# Mutating a nanobody against a DUF2277 domain-containing protein

A lone phenylalanine marked this site on the target, a DUF2277 domain-containing protein. The rest of the site combined helical surface with a glutamate-bearing loop and a histidine-bearing loop.

Target sequence: MCRNIKTLFNFEPEATEDEIHASALQFVRKLSGFNKPSQANEAAFDRAVAEVAEAARKLLTSLHTHAPARDREAEAEKAKERSRLRFG

Starting nanobody: QVQLVESGGGLVQAGGSLRLSCAASGSSIKDSAVGWYRQAPGKQREVVATSSGDGDTLYADSVKGRFTISRDNDKNTVDLQMNNLKPEDTADYYCRARGYISGYGIEAYWGQGTQVTVSS

All structures and binding effects were computed, not measured. Numbering ran sequentially along each chain, without an antibody scheme. A script chose the mutations and applied them to the best design so far, called the baseline.

In the starting model, the binder's CDR3 met target E14 through R96 and R98, target E17 and R57 through Y100, and target I20 and L60 through I106. CDR1, CDR2 and framework V47 lay along the target from T61 to H66.

## Design 1: R98N + G103K

Versus the baseline, R98N + G103K was predicted to be a far weaker binder. Binder R98 had rested against target F9, formed a salt bridge with E14 and hydrogen-bonded to the backbone of L60 and L63. Binder G103 had bonded through its backbone to target E17. The variant could not be placed reliably. Short, neutral asparagine probably could not replace arginine, although the lysine may also have interfered.

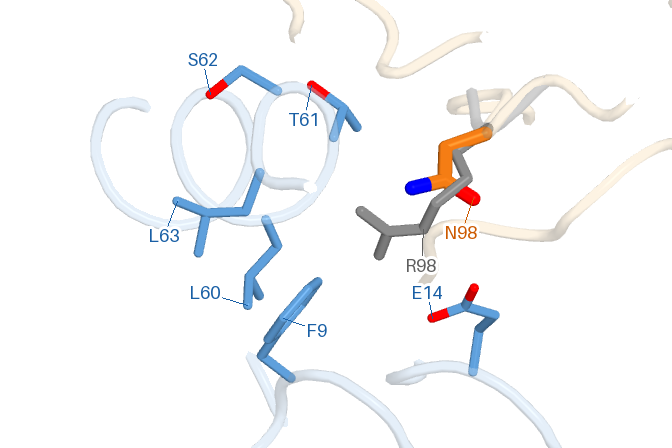
R98N overlaid on the baseline pose, with the old side chain gray, the new one orange and target F9, E14 and L60 to L63 blue. These views use one predicted model apiece and draw its polar contacts as dashes; only those that persist from model to model count as bonds in the text.

## Design 2: T57S + A108K

T57S + A108K was expected to leave the nanobody better able to bind, and became the baseline. In CDR3, A108 had only grazed target E14, whereas K108 formed salt bridges with target E12 and E14. Binder position 57 remained marginal. Elsewhere, binder R96 lost its bridge to target E14, and binder T50 gained a hydrogen bond to target H66. Charge pairing with the acidic loop seemed the likeliest benefit, though neither mutation was tested alone.

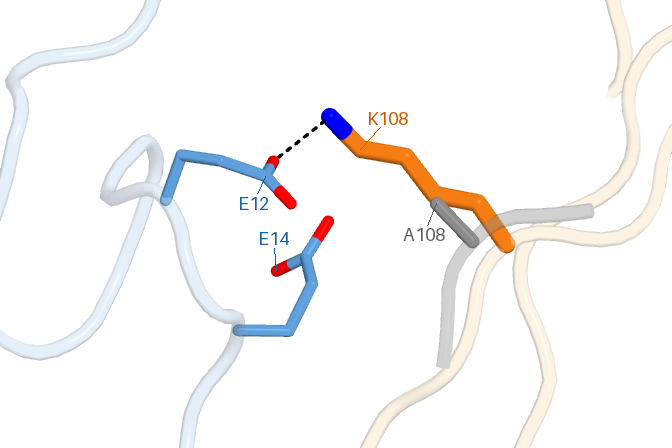
A108K beside target E12 and E14.

## Design 3: G99F + Y104R

In the calculations, G99F + Y104R appeared to boost binding, and both mutations were kept. CDR3 position 99 still just brushed target T61, and R104 retained the backbone hydrogen bond with target E17. New bonds joined binder D31 and R98 to the target backbone at S62 and T61, respectively, while binder I106 left target I20. The benefit may have come indirectly, from loop adjustment.

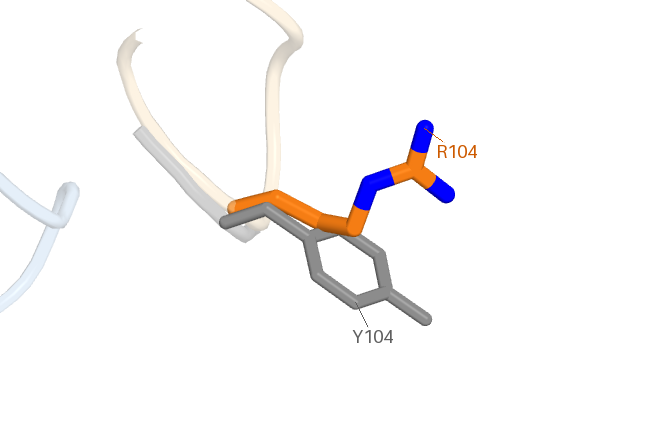
Y104R, with no target residue close enough to draw.

## Design 4: D56S + R98S

With D56S + R98S, modelled recognition of the target was far poorer than in the baseline. CDR2 residue D56 had hardly reached target H64, while binder R98 had tied target E14 to the backbone around L60 and L63. No dependable complex emerged, plausibly because serine lacked arginine's reach and charge.

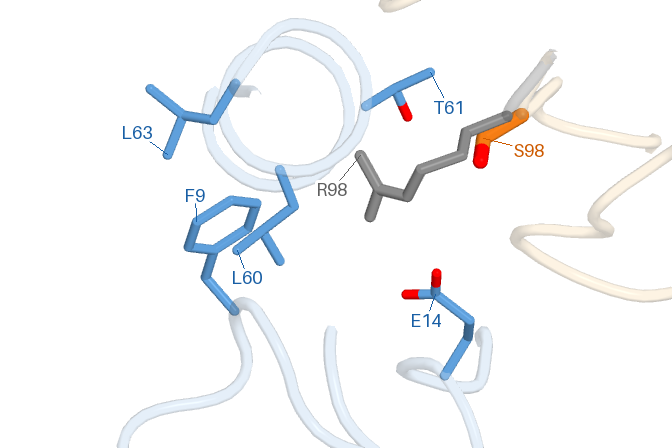
R98S overlaid on the baseline pose, with target F9, E14, L60, T61 and L63.

## Design 5: D31T + T50N

With D31T + T50N, the nanobody was predicted to bind far less avidly. CDR2 residue T50 had hydrogen-bonded to target H64 and H66, but N50 merely leaned on H64. In CDR1, position 31 traded its backbone bond with target S62 for one to T61, and binder R98 lost its own bond to that threonine. A looser hold on the histidines may have contributed.

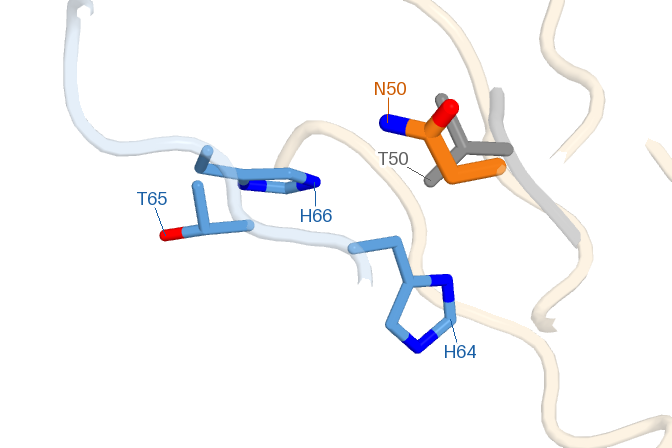
T50N beside target H64, T65 and H66.

## Design 6: F99I + S102R

F99I + S102R enhanced predicted affinity and was carried forward. Both CDR3 positions stayed peripheral, 99 near target T61 and 102 near target E17. Binder D54 gained a hydrogen bond to target S62, and binder R98 settled against target F9 again. Extra positive charge may have suited the acidic surroundings, but the mutated residues' own contacts did not explain the gain.

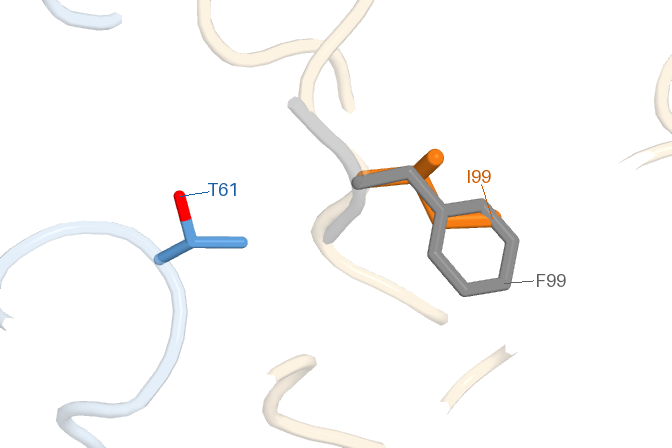
F99I beside target T61.

## Design 7: S32Q + A33T

Against the baseline, S32Q + A33T was computed to be a much weaker binder. In CDR1, Q32 added a hydrogen bond to target T61, and T33 added bonds to the target backbone from T61 to L63. However, binder D31, G53 and D54 all lost backbone bonds to target S62. The larger side chains may have made their contacts at the expense of a close main-chain fit.

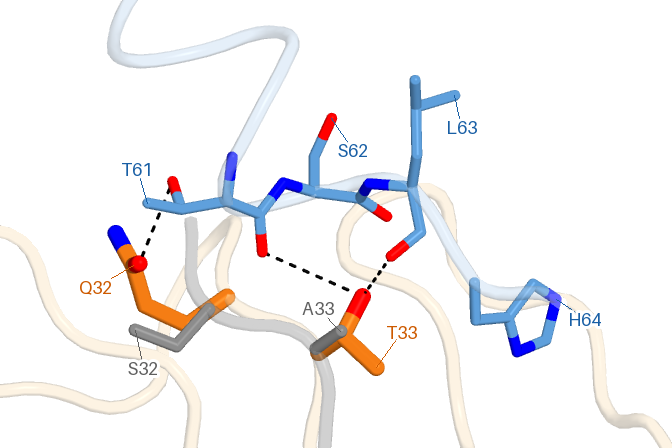
S32Q + A33T beside target T61, S62, L63 and H64.

## Design 8: Y59F + R104N

Y59F + R104N was expected to leave the nanobody less able to bind. CDR2 position 59 still skirted target H66, and N104 preserved the backbone bond with target E17. These unchanged contacts offered no explanation, though losing positive charge near the target's glutamates was one possibility.

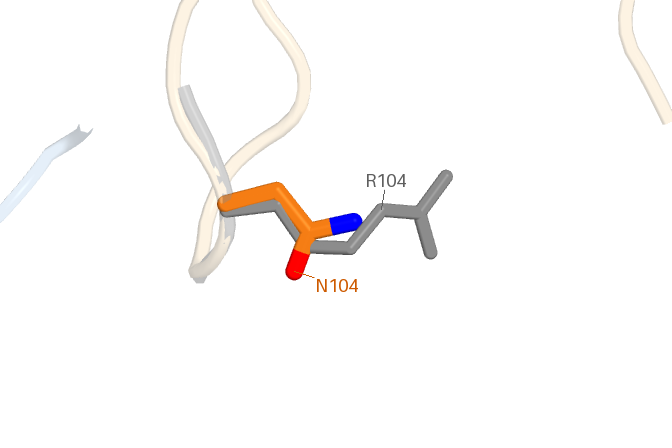
R104N, with no target residue within drawing range.

## Design 9: S52H + Y100E

In the model, S52H + Y100E appeared to compromise binding severely. Binder S52 had sat against target H64, and binder Y100 had lain across target E17 and R57, hydrogen-bonding to the former. The variant had no convincing placement. Glutamate may have been repelled by target E17, and histidine may have crowded CDR2.

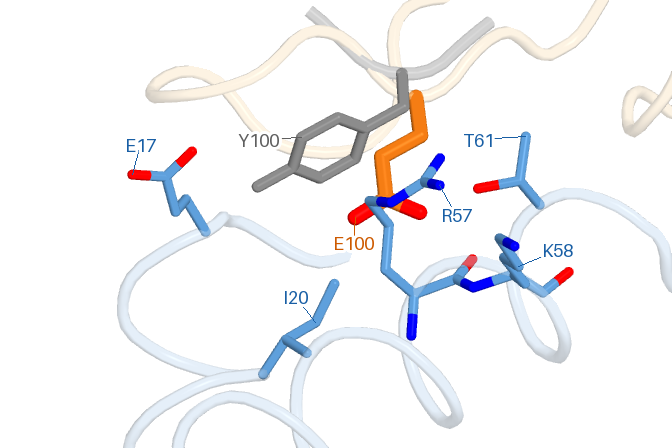
Y100E overlaid on the baseline pose, with target E17, I20, R57, K58 and T61.

## Design 10: D54K + R98W

For D54K + R98W, predicted recognition fell far below the baseline. Binder D54 had bonded to target S62, and binder R98 had linked target F9 and E14 with the nearby backbone. The new arrangement was too uncertain to assign contacts. Tryptophan offered bulk, but presumably could not reproduce arginine's charged hydrogen-bond network.

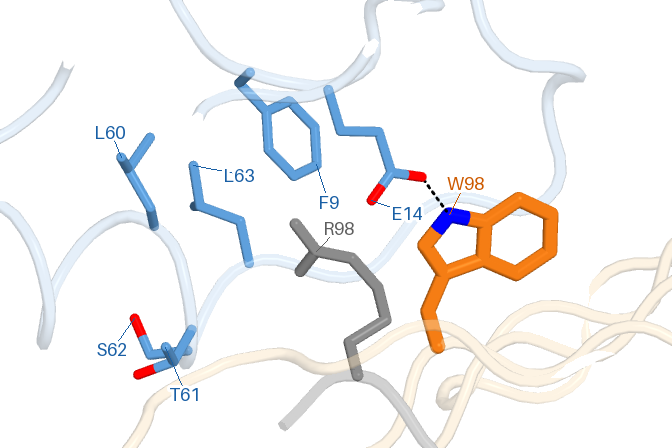
R98W with target F9, E14 and L60 to L63.

## Design 11: S57G + Y100F

With S57G + Y100F, the nanobody was predicted to bind about as before, so the baseline stood. Binder F100 lost the hydrogen bond to target E17 but kept its ring against E17 and R57, suggesting that the hydroxyl was dispensable. Binder G57 remained marginal. Nearby, binder D54 released target S62, and binder L58 shifted from target H64 toward T65 and H66, so offsetting effects were also possible.

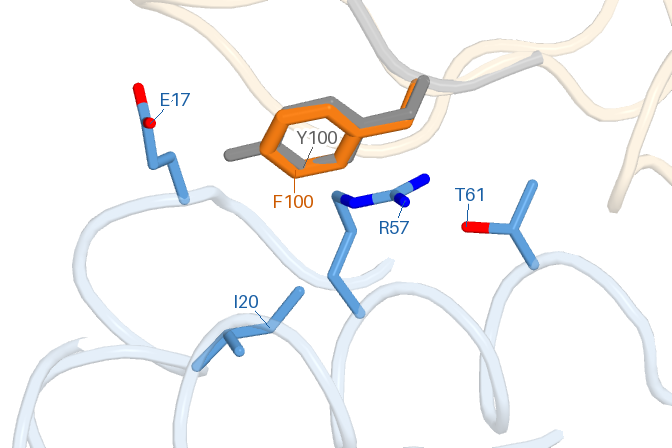
Y100F beside target E17, I20, R57 and T61.

## Design 12: D54G + R98Y

D54G + R98Y sharply reduced computed affinity. The mutations removed the side chains that had bonded to target S62 and bridged to target E14, and no trustworthy pose remained. Like the other replacements for binder R98, tyrosine lacked the positively charged tip that probably anchored CDR3.

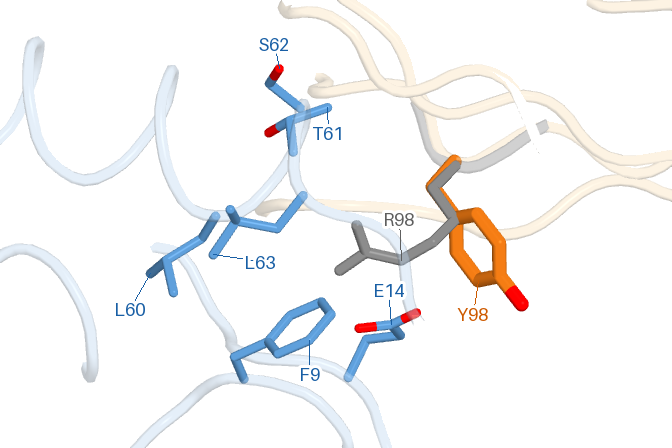
R98Y overlaid on the baseline pose, with target F9, E14 and L60 to L63.

## Design 13: D31Q + A33M

Versus the baseline, D31Q + A33M was modelled as the weaker binder. Binder M33 kept its backbone bond with target T61 and reached H64, while position 31 switched its bond from target S62 to T61. Binder R98 lost its bond to target T61, and binder K108 its bridge to target E14. Added bulk in CDR1 may again have disturbed the wider fit.

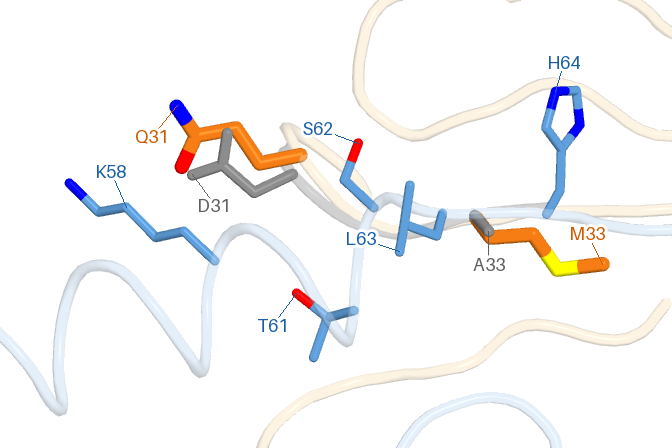
D31Q + A33M beside target K58 and T61 to H64.

## Design 14: D31Y + Y100H

D31Y + Y100H was expected to leave the nanobody far less able to bind. Binder Y31 retained the backbone bond with target S62. Binder H100 still met target R57 and hydrogen-bonded to E17, but no longer lay against that glutamate, which also lost its bond from binder G103. The smaller, more polar ring may have covered this helical patch poorly.

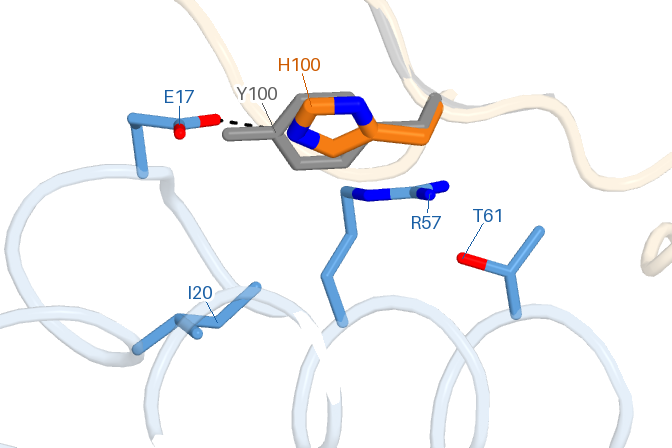
Y100H beside target E17, I20, R57 and T61.

## Design 15: L58I + I106T

In the calculations, L58I + I106T appeared to impair binding greatly. Binder L58 had rested on target H64 and H66, and binder I106 had nestled against target E14, L60 and T61. No reliable complex was obtained. Threonine may have supplied too little nonpolar surface, and isoleucine's branching may have fitted the histidines badly.

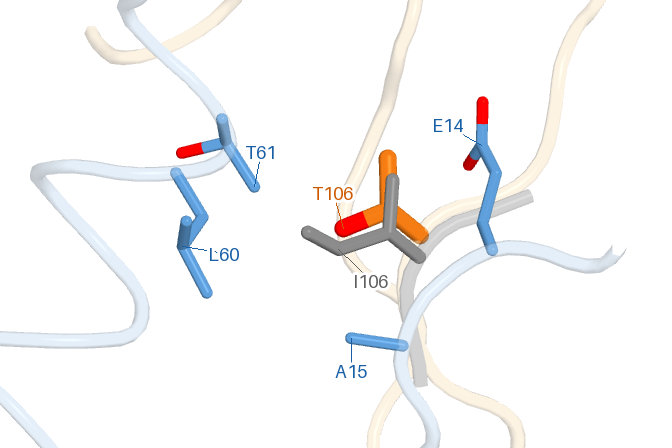
I106T with target E14, A15, L60 and T61.

## Design 16: D56L + Y59Q

With D56L + Y59Q, computed recognition was far poorer than in the baseline. These CDR2 positions lost their faint contacts with target H64 and H66. Binder T50 also let go of target H66, and binder G53 lost a bond to target S62. The original residues may have supported the shape of CDR2.

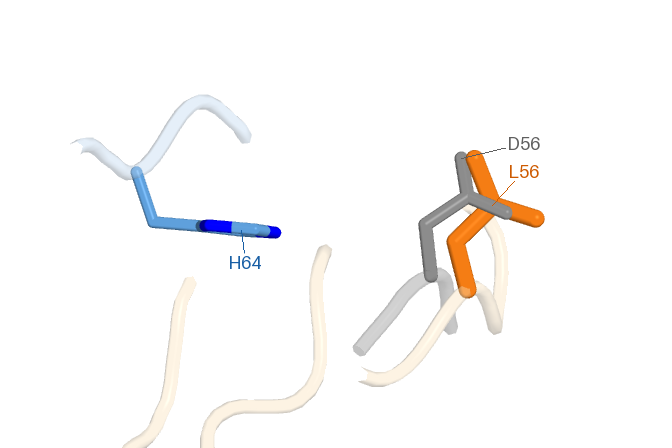
D56L beside target H64.

## The resulting nanobody

Design 6 was the best overall, carrying T57S + G99I + S102R + Y104R + A108K. It was predicted to bind far better than the starting nanobody, with a confidently modelled interface.

Final sequence: QVQLVESGGGLVQAGGSLRLSCAASGSSIKDSAVGWYRQAPGKQREVVATSSGDGDSLYADSVKGRFTISRDNDKNTVDLQMNNLKPEDTADYYCRARIYIRGRGIEKYWGQGTQVTVSS

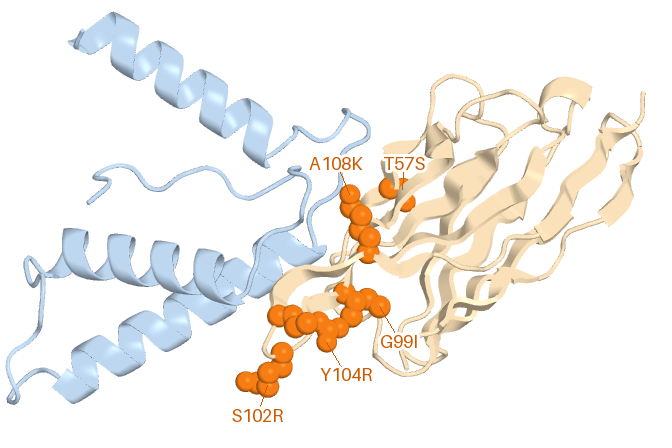
The final complex, with the target pale blue, the binder pale orange and side chains differing from the start as orange spheres.

## What this target wanted from a binder

Because mutations came in pairs, preferences at single positions remained inferences. The predictions most consistently favored arginine at binder position 98, joining target F9 and E14 to the backbone of L60, T61 and L63. Elsewhere in CDR3, they favored tyrosine or phenylalanine at 100, nonpolar isoleucine at 106, and lysine at 108 facing target E12 and E14. Arginines at 102 and 104 accompanied gains without forming salt bridges.

Along target T61 to H66, the predictions favored close backbone pairing, with binder D31 retained, small residues at 33, 52 and 53, and binder T50 and L58 against the histidines. They argued against replacing binder R98, enlarging position 33, placing glutamate or histidine at 100, or assuming that peripheral residues such as D56 and Y59 were free to change.